Q: The target is the PadR family transcriptional regulator PadR from Micromonosporaceae: MGGATDPAANWIRAGLGLAIMAALTEGDRHGYALAQRLAEFGLGPIRGGALYPVLNRLESEAAVRSDWLPGEGGPGRKVYAITEAGRQRLADERTRWGEFTDAFDRLLTATSNDNGSGSGSGSSSSGSDGGSSSSGNGGGSDDQQHLTQDSDWGGRPT

The starting design is a 91-residue minibinder: SPFSGEFSDKQIARGYKFSADYVRDHFKMKGELEARKAALEAEGAEENAAAIEEIDIHLEHMALDYPMFLKHRSEFREHVREQRRERARRQ

Predicted complex (target, then binder):
């Protein structure tokens, strides 16, 4: 079946715009810092060839903007920020993403009992309460003090 | 042009210094990452594949960022040149 690529890569790509907007609510970031932040959630690795086209599209749609920092009107480092329009879009898309994932979960649950003789588990793996144990989602809000943007883009080799 | 208004001589000097620092820091970081990658490969490319991939991703982001900075620097230099021409016309 199938010398298949990791399907999560395709799913991450589909949700990359939503993920970028969400990460930028935590603070302005340059491109590599965005990729690093998403990877901390397991949403990576994200190559620049995938990241920058989505950033450019979001900017063209006015969901994000870029600024050159530490600009006092001179040249700087390109940093992305979510706009007010982007915050409204994120709020809407977050809700619609929940509806989408619920629909997918219902389909996958409904069809799992047809998979095969004997191994179709009839136990209540409905997944309704298991999905809410994603502790990383709720716990990330107070970690802003760990992120300094200037150290990510060029400060230190690893 | 992403720049507006007149820049003082001090602002112009800071812009040129920032541009020089950016280029120096870019090539310093690139060289350090390439050296670290080579060392990891010499130690064992398969054993270090994840670390090598992370370096490659970092280098790719830098390679995409750098042309954007060069364009920004060129726009800054053009803005300064236009300002000098406007000042000359007002003399």

How does it sit on the target?

A: Binder helix 2 provides most of the interface. Its H58 and H61 lie against target Y32, E60 forms a salt bridge with target R47, and L64, D65 and M68 gather around target Y52. Binder F18, H72 and F76 meet the target loop around P75. All structures and binding effects here are computed, not measured.

Q: What does L64->Q do in binder helix 2?

A: The modelled interaction gets much weaker, so the start remains our baseline. Leucine rests against target G48 and Y52, whereas the glutamine variant cannot be placed reliably. A polar amide probably suits this patch poorly.

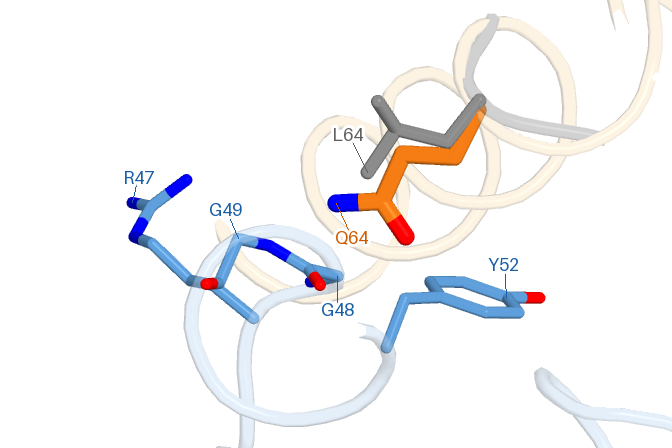
L64->Q overlaid on the earlier pose near target R47, G48, G49 and Y52, with the old side chain gray, the new one orange and target residues blue. In every panel, a dashed line is a polar contact in that particular model; some don't hold up in repeat predictions, and the text doesn't count them.

Q: And H58->K, in the same helix?

A: It is predicted to boost binding and becomes the baseline. Both side chains touch target Y32, but the binder shifts. Among other changes, its F18 leaves target P75 for W68 and L69, and its F3 reaches target W153. The benefit may come from this repositioning.

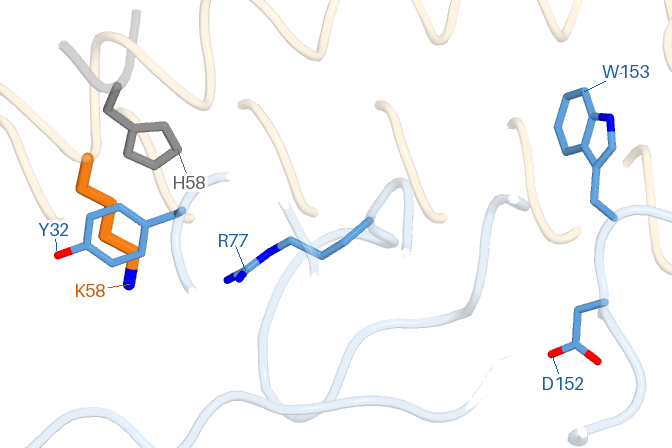
H58->K with target Y32, R77, D152 and W153.

Q: What about P2->V, in the binder's opening loop?

A: Predicted binding weakens, so proline stays. It grazes target R156, while valine finds no lasting partner. Elsewhere, binder I57 trades target Y32 for P45, and binder H72 loses a hydrogen bond to target W153, but neither is clearly the cause.

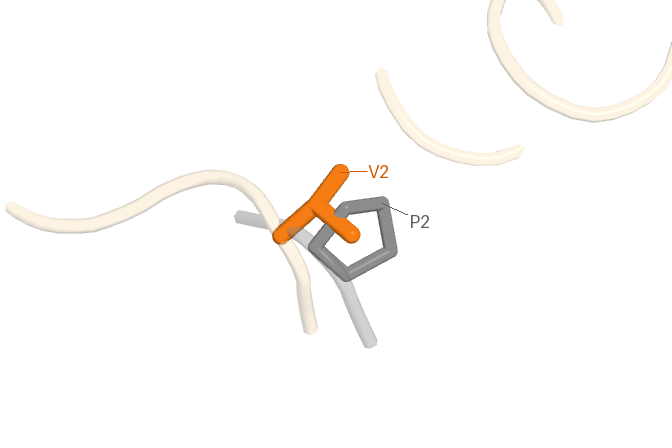
P2->V, with no target residue close enough to show.

Q: How does E6->W fare in that loop?

A: The modelled interaction gets stronger, and the mutation is carried forward. Glutamate only brushes target P157, and tryptophan has no stable contact. Binder I57 and H61 also lose their packing against target R47 and G48, respectively, so the contacts leave the gain unexplained.

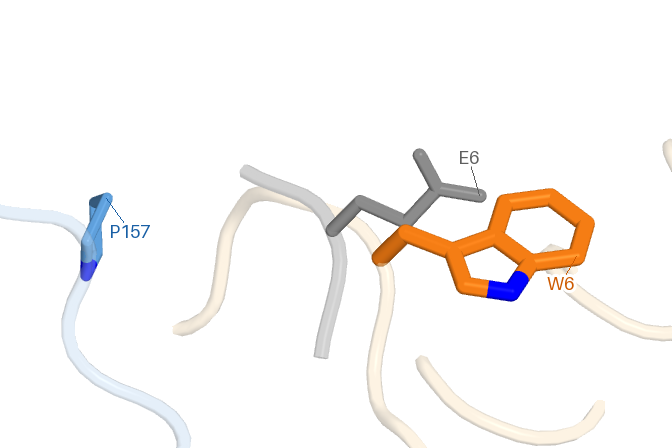
E6->W with target P157.

Q: What happens with H72->M in binder helix 2?

A: It is predicted to diminish binding sharply and is dropped. Histidine lies against target W68 and W153 and hydrogen-bonds to the latter. With methionine, no dependable pose emerges, suggesting that a flexible chain cannot replace a flat ring here.

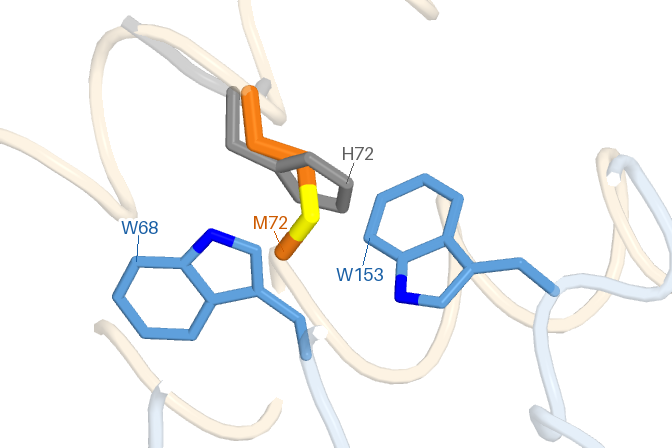
H72->M overlaid on the earlier pose, with target W68 and W153.

Q: And F76->I, a turn further along?

A: The modelled interaction gets far weaker, so F76 stays. Its ring meets target W153, whereas isoleucine holds no steady contact. The binder shifts, and its F3, F18 and H72 lose interactions with W153 too. The shorter, branched side chain may be unable to support this aromatic cluster.

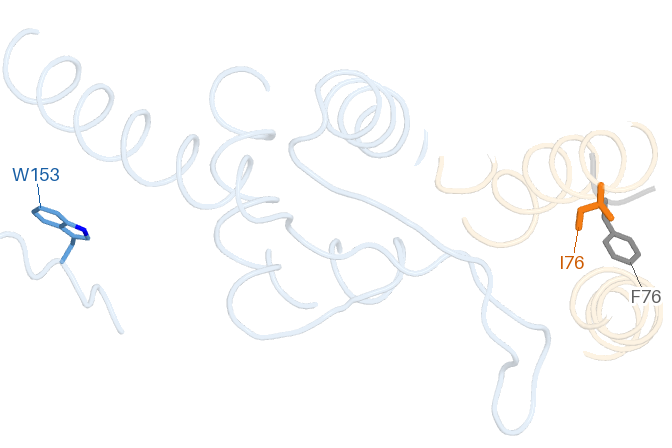
F76->I with target W153.

Q: What does D25->F do in binder helix 1?

A: Predicted binding falls steeply, and aspartate is retained. It touches target P75, while phenylalanine touches G74 as well, and binder H72 loses its hydrogen bond to target W153. Despite the added contact, a bulky nonpolar ring may be ill suited beside this loop's polar backbone.

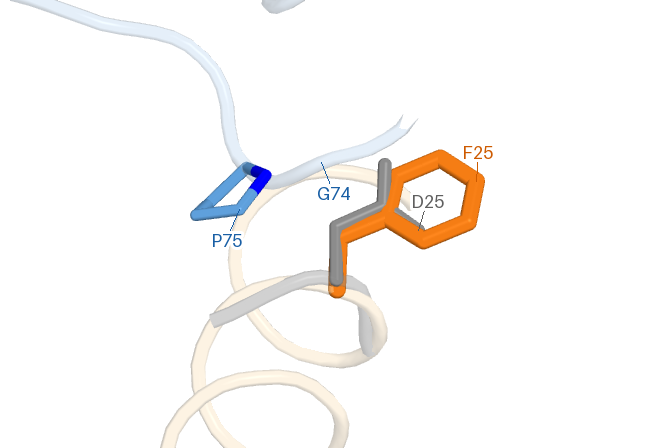
D25->F with target G74 and P75.

Q: How about F69->D in binder helix 2?

A: This round greatly weakens the modelled interaction, leaving the baseline in place. Phenylalanine sits against target W68, and the aspartate variant has no reliable placement. A small charged group is probably a poor partner for the broad tryptophan ring.

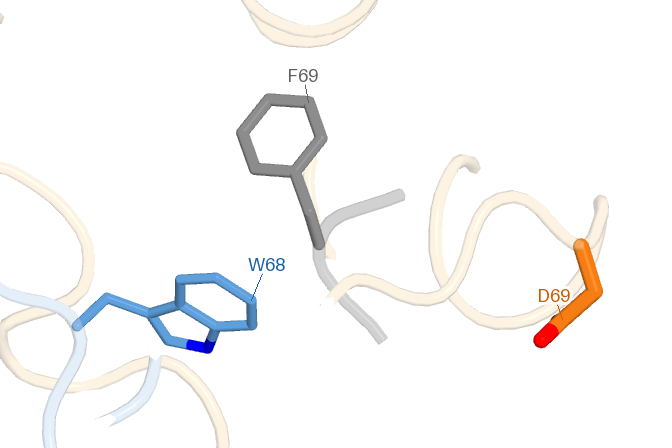
F69->D overlaid on the earlier pose, with target W68.

Q: Back in the opening loop, what about P2->A?

A: Predicted binding is essentially unchanged, so proline remains. Neither residue holds on to the target. As with valine, binder I57 leaves target Y32 and binder H72 loses its bond to target W153, so those losses alone are unlikely to explain valine's result.

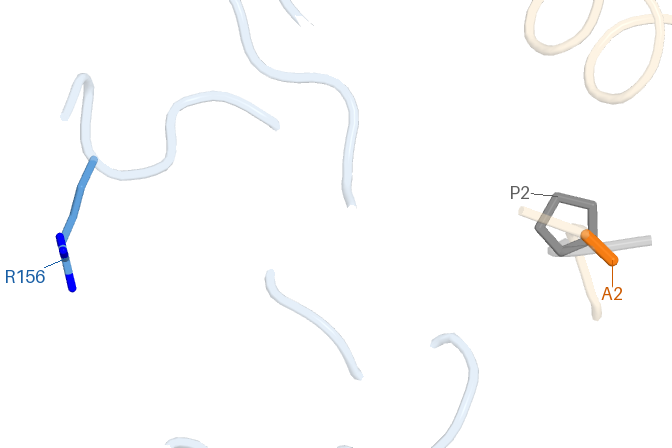
P2->A with target R156.

Q: What comes of F76->W?

A: The modelled interaction stays about as strong, and the baseline keeps F76. Tryptophan preserves the packing against target W153 and adds a hydrogen bond to its backbone, while binder H72 loses its own bond to that residue. Alongside the isoleucine result, this suggests that an aromatic ring is what matters.

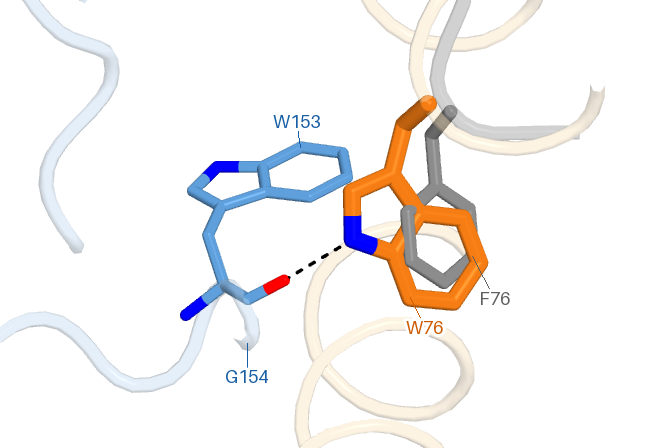
F76->W with target W153 and G154.

Q: And H61->F, in binder helix 2?

A: This mutation is predicted to boost binding and joins the baseline. Histidine touches target Y32 and Y52, hydrogen-bonding to Y52. Phenylalanine gives up that bond but keeps both tyrosines as neighbors and reaches target G31, A35, R47, G48 and L51. Filling this largely nonpolar pocket seems to outweigh the lost bond.

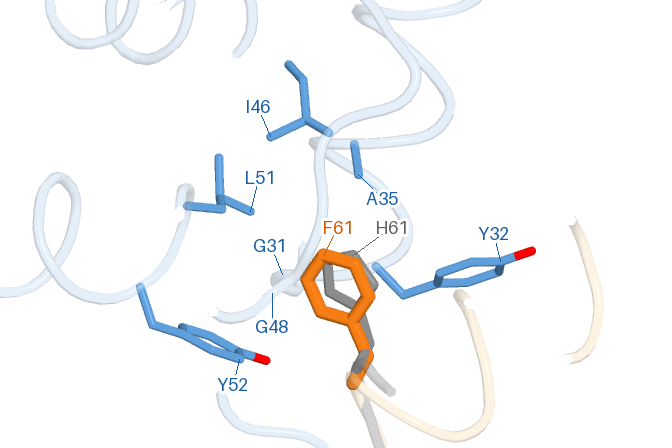
H61->F with target G31, Y32, A35, I46, G48, L51 and Y52.

Q: What does Y22->A do in binder helix 1?

A: The modelled interaction becomes much weaker, so tyrosine stays. It spans target W68, P75 and G76, while alanine reaches only P75. The pose moves, with binder F18 losing target W68 and L69, and binder D25 losing target P75. The large ring probably helps seat this stretch of helix.

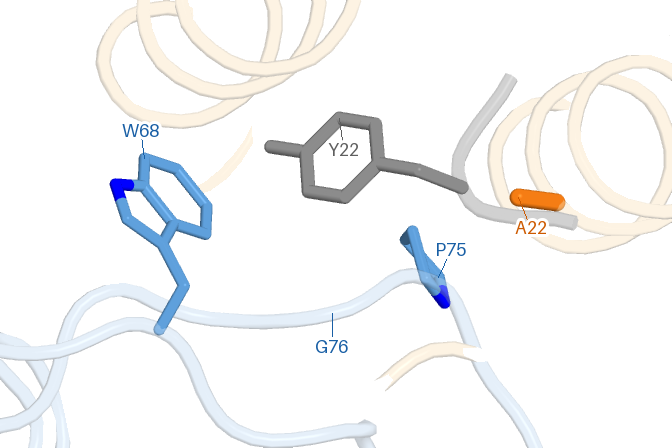
Y22->A with target W68, P75 and G76.

Q: How does H72->Y compare with the baseline?

A: Predicted binding holds level, and histidine is kept. The pose shifts, but tyrosine lies against target W68 as histidine does. Given methionine's result on an earlier baseline, the position appears to favor a ring.

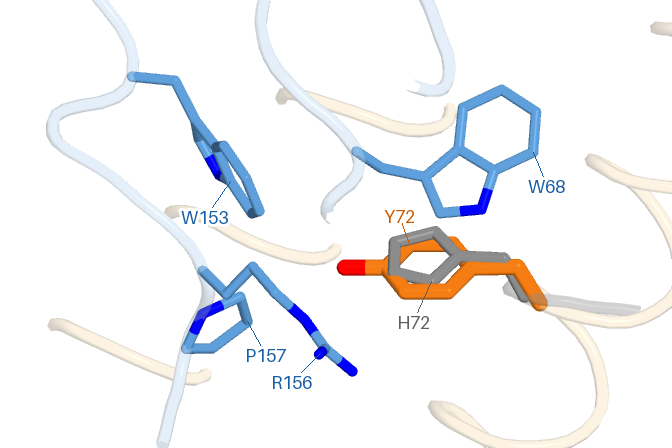
H72->Y with target W68, W153, R156 and P157.

Q: What about F69->V?

A: It is predicted to diminish binding and is set aside. Phenylalanine rests on target W68, whereas valine only skims W68, G76 and R77. The binder moves, and its F18 and Y22 also lose target W68. Being nonpolar seems insufficient without the ring's reach.

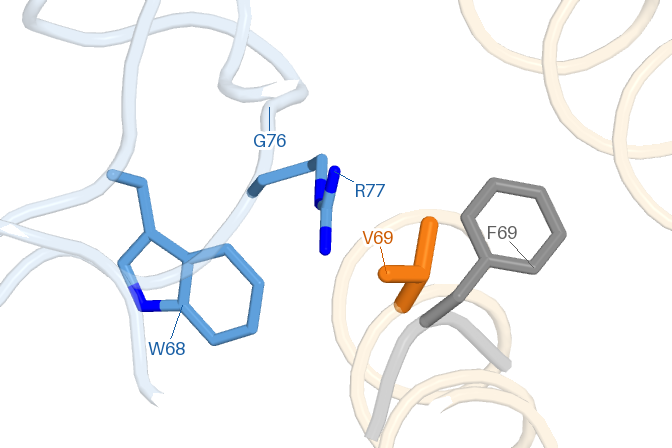
F69->V with target W68, G76 and R77, the old binder overlaid on the new pose.

Q: And D25->E?

A: The modelled interaction hardly changes, so aspartate stays. Both acids touch target G74 and P75. Phenylalanine touches those same residues, which suggests that side-chain character matters more here than contact alone.

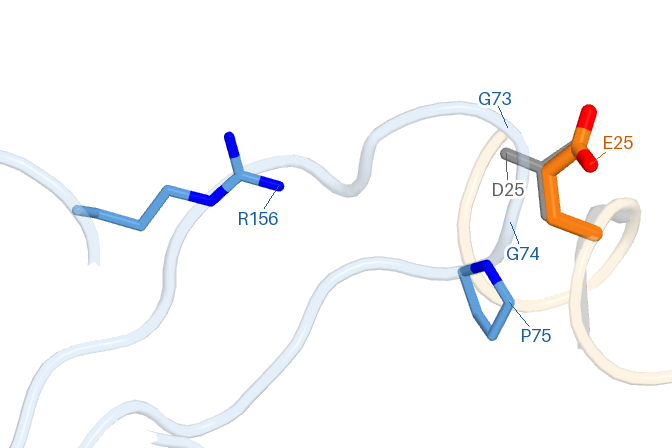
D25->E with target G73, G74, P75 and R156.

Q: Which design comes out best overall?

A: The one carrying H58->K, E6->W and H61->F. Its modelled interaction is much stronger than the start's, and its interface is predicted with confidence. Its sequence is: SPFSGWFSDKQIARGYKFSADYVRDHFKMKGELEARKAALEAEGAEENAAAIEEIDIKLEFMALDYPMFLKHRSEFREHVREQRRERARRQ

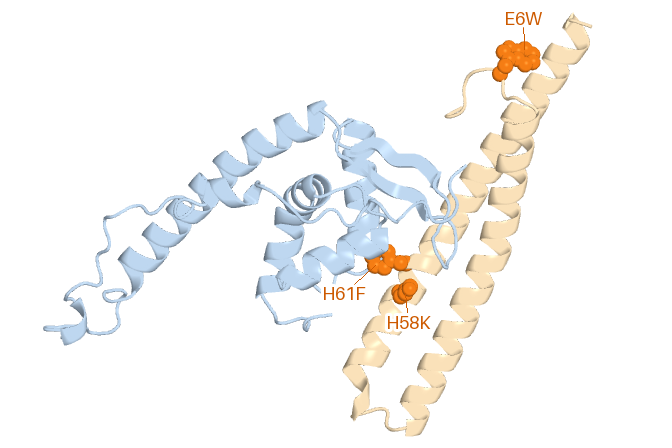
The final complex, with the target pale blue, the binder pale orange and side chains that differ from the start as orange spheres.

Q: What does this target want from a binder?

A: The predictions favor nonpolar packing in two areas. Around target Y32, L51 and Y52, binder F61 fills a pocket, with L64 and M68 alongside. Binder K58 lies on target Y32, while binder E60 and D65 make polar contacts with target R47 and Y52, though neither acid is varied here.

Around target W68 and the neighboring loop, they favor rings at binder positions 22, 69 and 72, accompanied by F18, and an acidic residue at 25. They also prefer tryptophan at binder position 6 and an aromatic at 76, although neither is among the final interface contacts.

The predictions argue against polar or charged replacements at binder positions 64 and 69, a bulky nonpolar group at 25, valine at 2, and trading interface rings for small or flexible side chains.